User: The target is a hemerythrin-like domain-containing protein from Planctomycetota.

Target sequence: MEHRILDHVKQALRVTLDWKAPAIGMPRKMASVQFTTKSFARHLLRMMDLEEQDGYMAVVLEEKPHLEHRVRQLERQHRNFRNTLGELAPHIEAMQALPEDEFEFISSRILELLDRVDQHDLEEVELLQETLLCDVGGEG

Starting binder sequence: MITLEEIEKMSKEELAKIAAKILKAIKNKDSPETQFIISLIELLKESDNSKDRKSLMFAIIEALKEDPDLRDIIDEIFE

Modelled complex:
């Protein structure tokens, strides 16, 4: 459920970032990106909390201890996402007041974060498939 | 009341009808939030991709839920 919600919020954010400003005006694009990024950040933080406390990470460590290094790598990625969100937060709050060149730079940072979260999700699926190999053969 | 699963099942035509109802309902509100909801609706209408349209509708509904002045529109649209 939380991954499906996050997938939709990520896609909406990518669409707003790709929206050509000359057609609608920069203020409307900035407001749309600002709102959608805040929604993305909220859902990403909730998902990471769930995975760390009540989710798959504890199950993998208990069931397949030899995969500990991969779980730790995913946890490091979670910390990096939290740090990146913290660095971006004041710029996101002030986004509608940013000069256009700063908006474009912050937008590129958001795109980089989205790409890293997509890669993180793929690594997560791969880990879960490997954890299940002895029973069912990799259904994620 | 609308669920993610219900949004995911909607056709392009159903999403367009719902977006039009939302647009009519929010045009009578002079909230700053209406401007970006209108922008998301325009993006939804211009989208060629079914996943994009559904994701944009989800974002529109999330925006309506977060604003106390707009929250009641969800009940009016989805009854």
């Amino acid at each position: 459920m939380e991954h499906r919600i996050l997938d939709h919020v990520k896609q909406a954010l990518r669409v707003t970032l790709d929206w050509k400003a000359p057609a609608i005006g920069m203020p409307r694009k900035m407001a749309s990106v600002q709102f959608t990024t805040k929604s993305f950040a909220r859902h990403l933080l909730r998902m990471m909390d769930l995975e760390e406390q009540d989710g798959y990470m504890a199950v993998v460590l208990e069931e397949k201890p030899h995969l500990e290094h991969r779980v730790r790598q995913l946890e490091r990625q979670h910390r990096n996402f939290r740090n990146t969100l913290g660095e971006l937060a004041p710029h996101i709050e002030a986004m509608q007041a940013l000069p256009e060149d700063e908006f474009e730079f912050i937008s590129s940072r958001i795109l980089e974060l989205l790409d890293r979260v997509d890669q993180h999700d793929l690594e997560e699926v791969e880990l879960l498939q490997e954890t299940l190999l002895c029973d069912v053969g990799g259904e994620g | 009341m609308i669920t993610l699963e219900e949004i995911e099942k909607m056709s392009k035509e159903e999403l367009a009808k719902i977006a039009a109802k939302i647009l009519k309902a929010i045009k009578n509100k002079d909230s700053p939030e209406t401007q970006f909801i209108i922008s998301l609706i325009e993006l939804l209408k211009e989208s060629d991709n079914s996943k994009d349209r559904k994701s944009l509708m989800f974002a529109i509904i999330e925006a309506l839920k977060e604003d106390p002045d707009l929250r009641d529109i969800i009940d009016e649209i989805f009854e």

Reply: All structures and outcomes described here are computed predictions, plausible but not verified by experiment.

User: What does E5Q+E62N do to the starting binder?

Reply: Predicted binding is reduced. In the starting design, the binder's Glu5, in helix 1, forms a salt bridge with the target's Arg4, while Glu62, in helix 4, only grazes the target's Arg42 and His43. The variant cannot be placed reliably on the target. Both mutations remove a negative charge near an arginine, which may explain the loss, though their effects cannot be separated. The starting design remains the current lead.

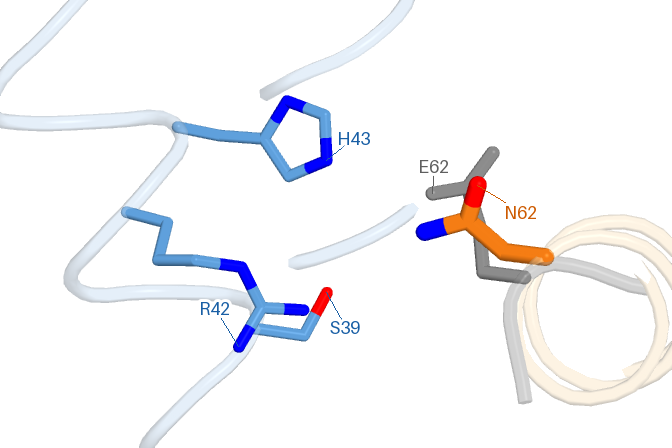
E62N near the target's Ser39, Arg42 and His43, with the old side chain in gray, the new one in orange and target residues in blue. Each close-up shows one of several predicted models, with close polar atoms joined by dashes; the text follows the consensus of the predictions, so the two can differ.

User: What about L56Y?

Reply: This design is predicted to bind much more weakly. The binder's Leu56, in helix 4, rests against the target's Ala12 and Val15, and with tyrosine no dependable binding arrangement emerges. That small nonpolar patch probably suits leucine better than a longer ring with a polar tip. Leu56 stays.

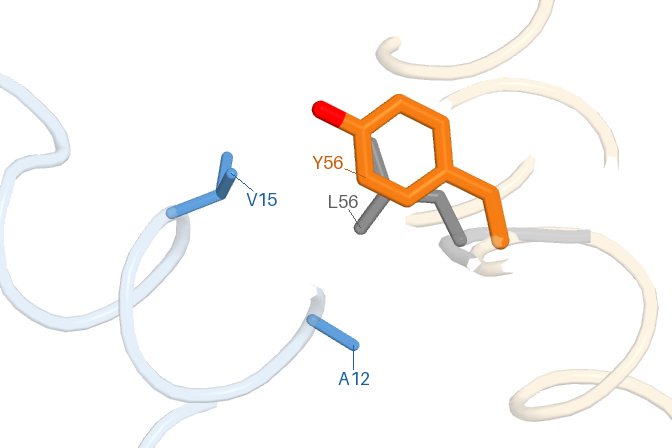
L56Y beside the target's Ala12 and Val15.

User: How does K51Y fare?

Reply: Predicted binding is greatly improved. The binder's Lys51, also in helix 4, hardly reaches the target's Gln11, whereas Tyr51 lies against both Gln11 and His8. A flat ring likely covers these side chains better than a flexible lysine does. Elsewhere, the binder's Glu62 gains a salt bridge with the target's Arg42 and a hydrogen bond to its Ser39. The binder's Glu5 now meets the target's Met1, and Phe58 loses contact with His8. This design becomes the current lead.

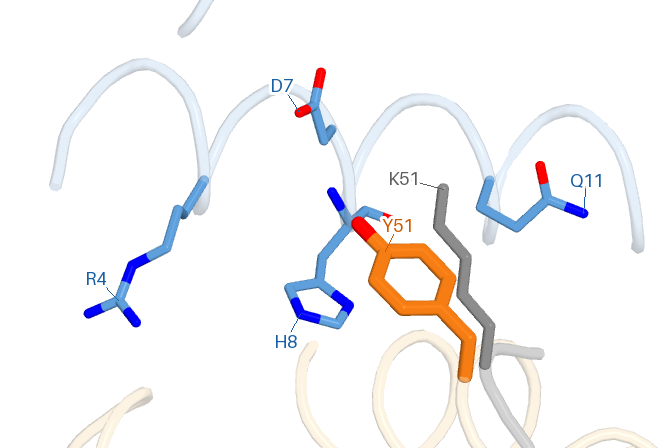
K51Y with the target's Arg4, Asp7, His8 and Gln11.

User: What happens with Y51F+S55G?

Reply: Predicted binding is sharply reduced, and the binder's position becomes uncertain. In the current lead, Ser55 of helix 4 hydrogen-bonds to the target's His8 and nestles against His8, Gln11 and Ala12. Glycine removes that side chain and may loosen the helix, while phenylalanine keeps the ring of Tyr51 but drops its hydroxyl. Either change could matter, and neither is kept.

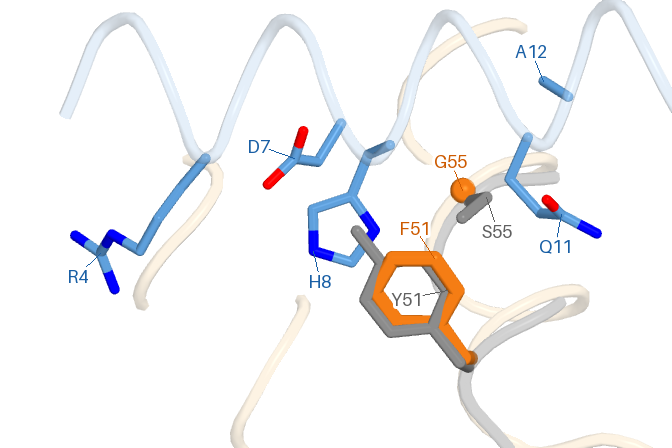
Y51F+S55G with the target's Arg4, Asp7, His8, Gln11 and Ala12.

User: And D52I+S55Y?

Reply: Much weaker binding is predicted, with no trustworthy model of the complex. The binder's Asp52 hydrogen-bonds to the target's Gln11 and touches Val15. Isoleucine cannot make that bond, and tyrosine may be too large for the space Ser55 occupies. The pair is dropped without showing which mutation costs more.

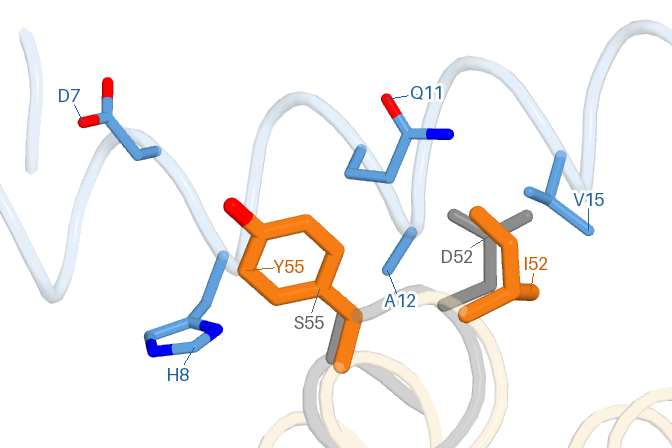
D52I+S55Y with the target's Asp7, His8, Gln11, Ala12 and Val15.

User: What is the effect of F36V+S39T?

Reply: The design is predicted to bind much more tightly. Both positions lie in the binder's helix 3. Val36 meets the same target residues as Phe36, namely Ala31, Ser32 and Phe35, so a large ring appears unnecessary. Thr39 keeps serine's contact with the target's Trp19 and restores a hydrogen bond to Arg28, present at the start but absent after K51Y. Valine may fit more neatly, and threonine's methyl group may steady its hydroxyl, but the credit belongs to the pair. Both join Tyr51 in the current lead.

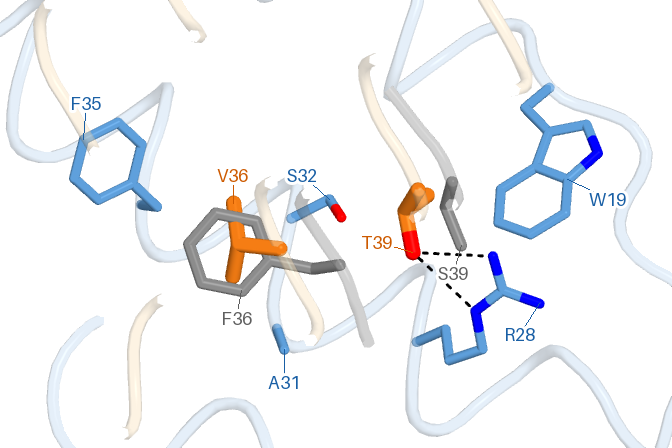
F36V+S39T with the target's Trp19, Arg28, Ala31, Ser32 and Phe35.

User: How about F58R?

Reply: Predicted binding is heavily reduced. The binder's Phe58, in helix 4, covers the target's Ile5 and Val9, and the arginine variant finds no convincing placement. These hydrocarbon side chains offer nothing to balance a positive charge, so they probably need a nonpolar partner. Phe58 is retained.

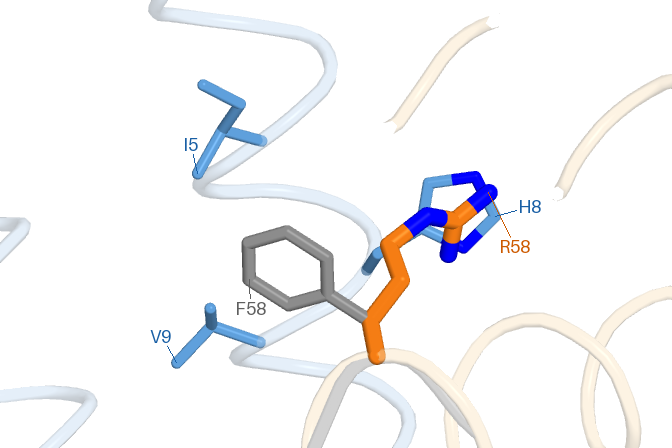
F58R, laid onto the earlier design's pose, with the target's Ile5, His8 and Val9.

User: What does L43I+S47Q do?

Reply: Predicted binding is essentially unchanged. The binder's Leu43, in helix 3, contacts the target's Val15, Thr16 and Trp19. Ile43 keeps only the latter two, but Gln47 reaches Val15 from a loop where serine had no lasting contact. The binder's Thr39 also settles against the target's Arg28, and Glu46 hydrogen-bonds to Trp19. The extra contacts bring no clear advantage, so the current lead stands.

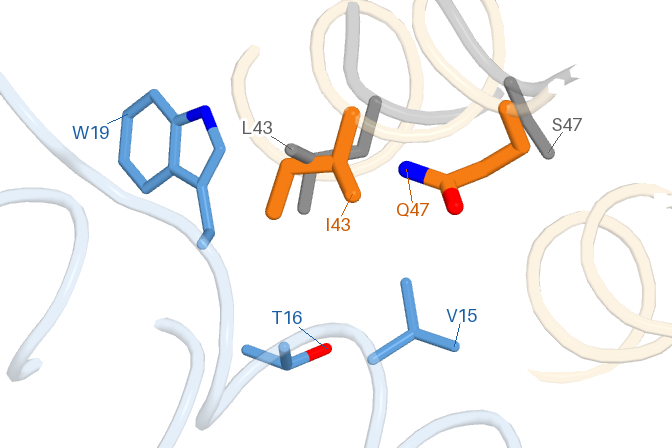
L43I+S47Q with the target's Val15, Thr16 and Trp19.

User: What about A16G?

Reply: The binder is predicted to hold about as tightly as before. Its position 16, in helix 2, has no persistent contact with the target as either alanine or glycine. Glycine can destabilize a helix, but no cost is apparent here. The mutation is not adopted.

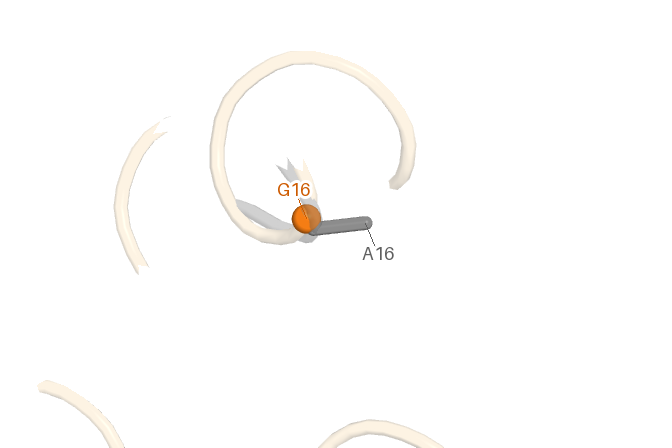
A16G, with no target residue close enough to be drawn.

User: And L43I on its own?

Reply: Predicted binding stays about level. Ile43 again keeps the target's Thr16 and Trp19 and lets go of Val15. The added contacts of the binder's Thr39 with Arg28 and Glu46 with Trp19 reappear, so they do not require Gln47, and they may offset the loss. Either nonpolar side chain seems acceptable, and the current lead keeps Leu43.

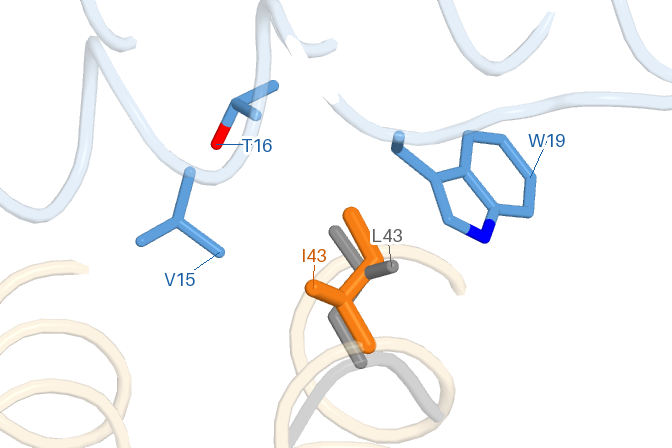
L43I beside the target's Val15, Thr16 and Trp19.

User: How does E5Q+L56D turn out?

Reply: It is predicted to bind far more weakly, with no well-defined position on the target. In the current lead, Glu5 touches the target's Met1 and Leu56 leans on Val15. Aspartate would put a charge against that nonpolar surface, a plausible cause, although a contribution from E5Q cannot be excluded. Both are discarded.

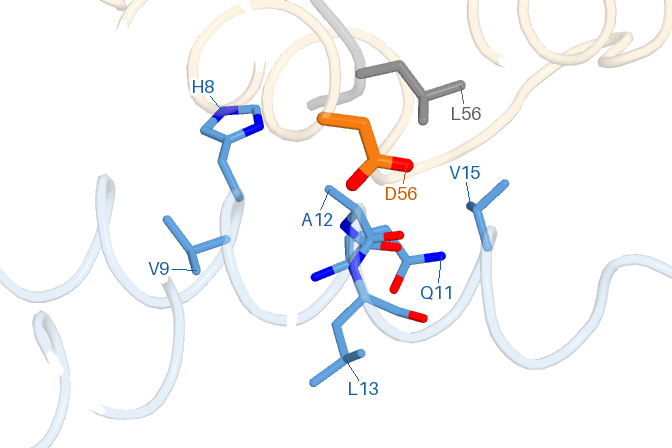
L56D, laid onto the earlier design's pose, with the target's His8, Val9, Gln11, Ala12, Leu13 and Val15.

User: What comes of E33G+K54Q?

Reply: Predicted binding is about the same. The binder's position 33, in helix 3, makes no regular target contact before or after, and position 54, in helix 4, merely brushes the target's His8 as lysine or glutamine. Both seem peripheral, and the current lead is left as it is.

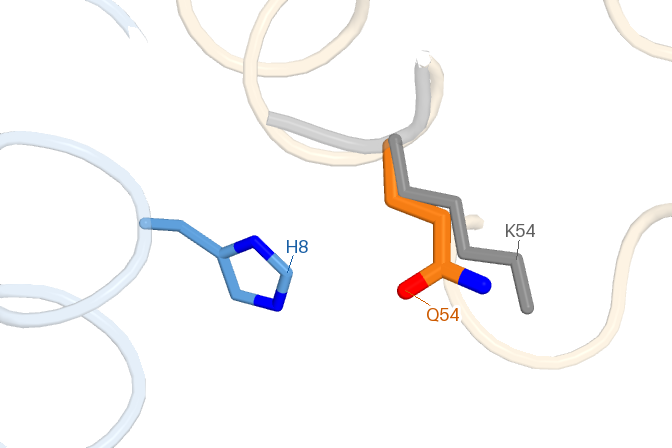
K54Q near the target's His8.

User: And E33G+E46Q?

Reply: Predicted binding is greatly reduced, and the binder adopts a different pose. Neither Glu33 nor Glu46, both in its helix 3, holds the target consistently in the current lead. Afterward, Gly33 just skims the target's Phe35 and Gln46 still has no stable partner. These contacts do not explain the loss. The pair is not kept.

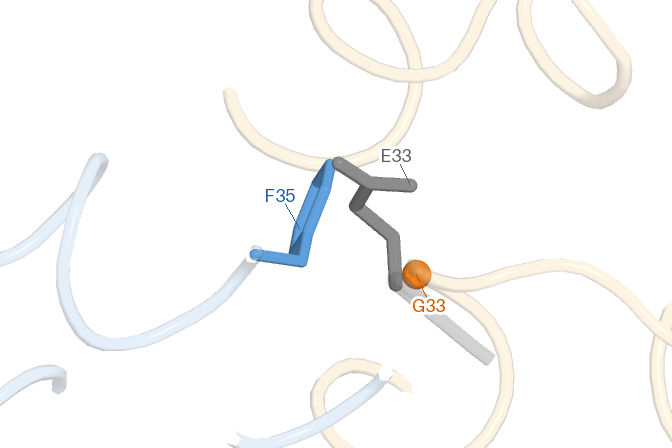
E33G near the target's Phe35, with the old binder laid onto the new pose.

User: What happens with E42S?

Reply: This design is predicted to bind much more weakly. The binder's Glu42, in helix 3, forms a salt bridge with the target's Arg28, whereas the short, neutral serine makes no lasting contact. The binder shifts, and its Thr39 also loses the hydrogen bond to Arg28. The salt bridge therefore seems to anchor this part of the interface, and Glu42 stays.

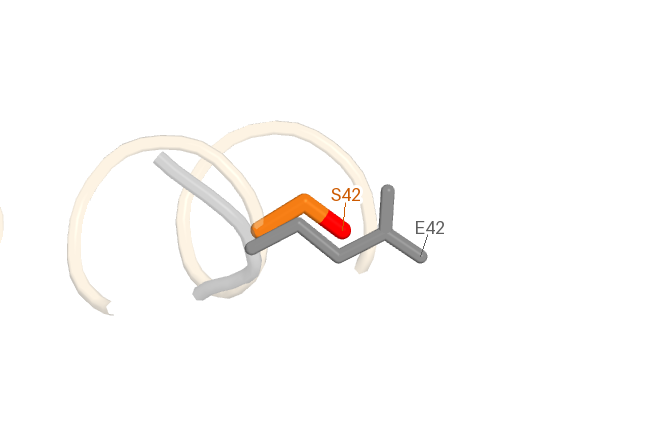
E42S, with the old binder laid onto the new pose and no target residue close enough to be drawn.

User: What about E8N+Y51L?

Reply: There is a large drop in predicted binding. The binder's Glu8, in helix 1, forms a salt bridge with the target's Arg4 and both touches and hydrogen-bonds to His8. Asn8 retains only the hydrogen bond. Leu51 still meets the target's Gln11 but lacks tyrosine's contact with His8, which the binder's Phe58 now touches. The missing charge, the missing ring or both could be responsible. Neither mutation is carried forward.

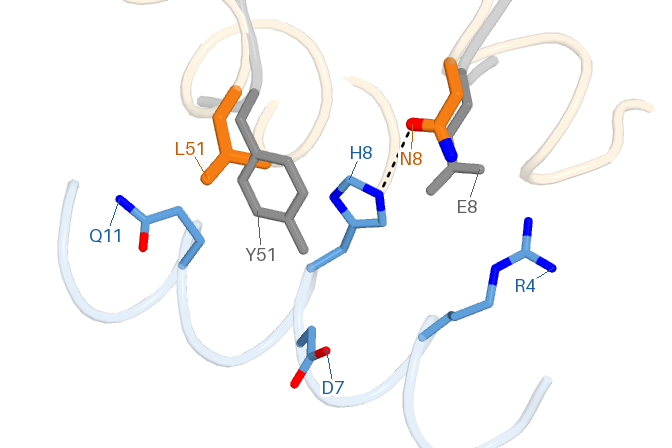
E8N+Y51L with the target's Arg4, Asp7, His8 and Gln11.

User: How does E8D+S55K do?

Reply: Predicted binding is strongly reduced. The binder's Asp8 preserves the salt bridge with the target's Arg4 and the hydrogen bond to His8, but no longer lies snugly against that histidine. Lys55 also bonds to His8 yet loses serine's contact with Ala12. Meanwhile, the binder's Tyr51 parts from His8 and Phe58 meets it. Keeping the polar bonds appears insufficient when side-chain lengths change the fit. The current lead holds.

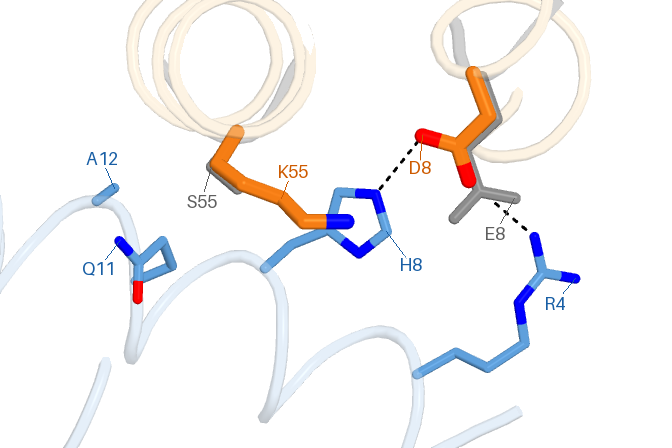
E8D+S55K with the target's Arg4, His8, Gln11 and Ala12.

User: What is the result of E46Q+E79G?

Reply: Predicted binding is effectively unchanged. Neither the binder's position 46 nor its terminal position 79 engages the target steadily, before or after, though Glu62 loses a contact with the target's Phe35. E46Q and E33G have thus each been tolerated with another partner, suggesting that their joint loss depends on the combination. Nothing is carried forward.

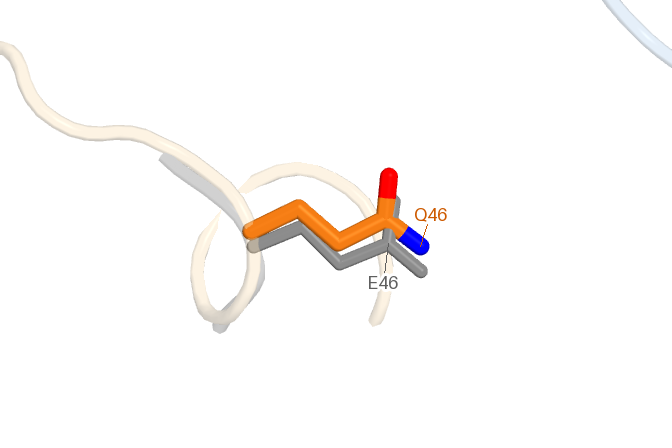
E46Q, with no target residue close enough to be drawn.

User: What does S55W do?

Reply: The binder is predicted to bind far more weakly, and its placement becomes unreliable. Tryptophan probably cannot fit where Ser55 tucks against the target's His8, Gln11 and Ala12, and it removes the hydroxyl that bonds to His8. A need for a small polar residue also fits the designs containing glycine, tyrosine or lysine here, though each had a second mutation. Ser55 remains.

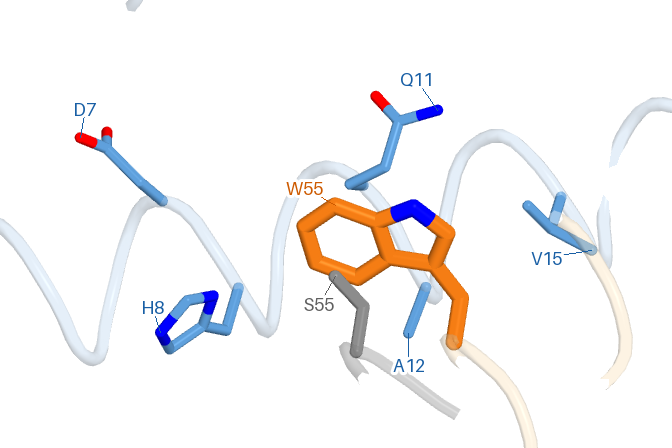
S55W with the target's Asp7, His8, Gln11, Ala12 and Val15.

User: And D52N?

Reply: Predicted binding shows no real change. Like aspartate, the binder's Asn52 hydrogen-bonds to the target's Gln11 and touches Val15. Shape and hydrogen bonding appear to matter more than charge here. The current lead keeps Asp52.

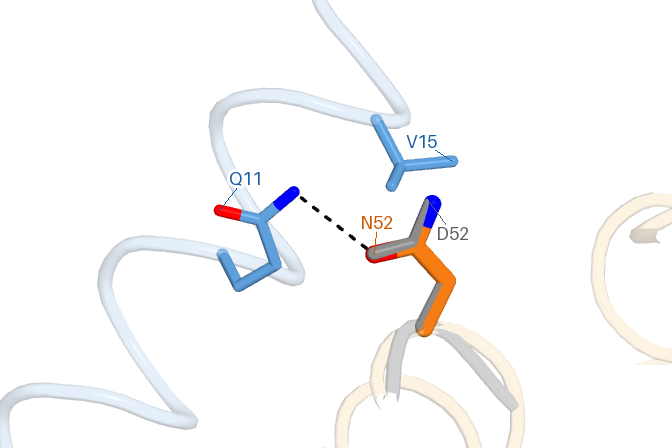
D52N beside the target's Gln11 and Val15.

User: Which design is best overall, and what does this target want from a binder?

Reply: The best carries F36V+S39T+K51Y. It has a confidently modelled interface and is predicted to bind much more tightly than the starting design.

Final binder sequence: MITLEEIEKMSKEELAKIAAKILKAIKNKDSPETQVIITLIELLKESDNSYDRKSLMFAIIEALKEDPDLRDIIDEIFE

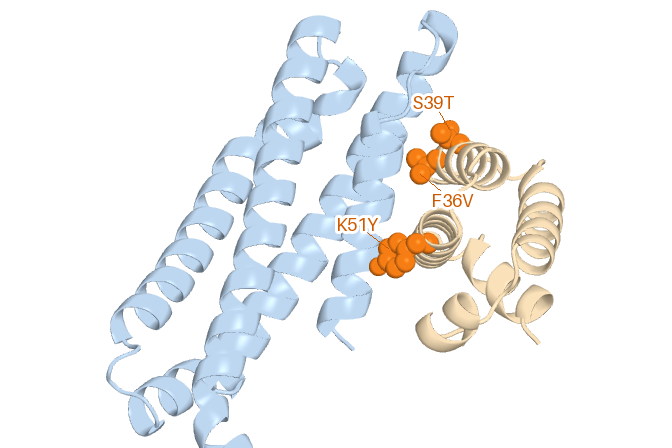
The whole final complex, with the target in pale blue, the binder in pale orange and side chains that differ from the start as orange spheres.

Around the target's His8 and Gln11, the predictions favor a binder with tyrosine at 51, a small serine at 55, and aspartate or asparagine at 52. They favor nonpolar cover on the neighboring surfaces: the binder's Phe58 on Ile5 and Val9, Leu56 on Val15, and leucine or isoleucine at 43 on Thr16 and Trp19. In helix 3, they prefer the pair of Val36, against the target's Phe35, and Thr39, against its Trp19 and Arg28.

The target's arginines are matched by binder glutamates: Glu8 with Arg4, Glu42 with Arg28, and Glu62 and Glu66 with Arg42. Only Glu42 has support from a lone mutation, and Glu66 is untested.

The predictions argue against bulk at binder positions 55 and 56, charge facing the nonpolar patches, loss of the salt bridge to Arg28, and stacking peripheral mutations on the assumption that each is harmless.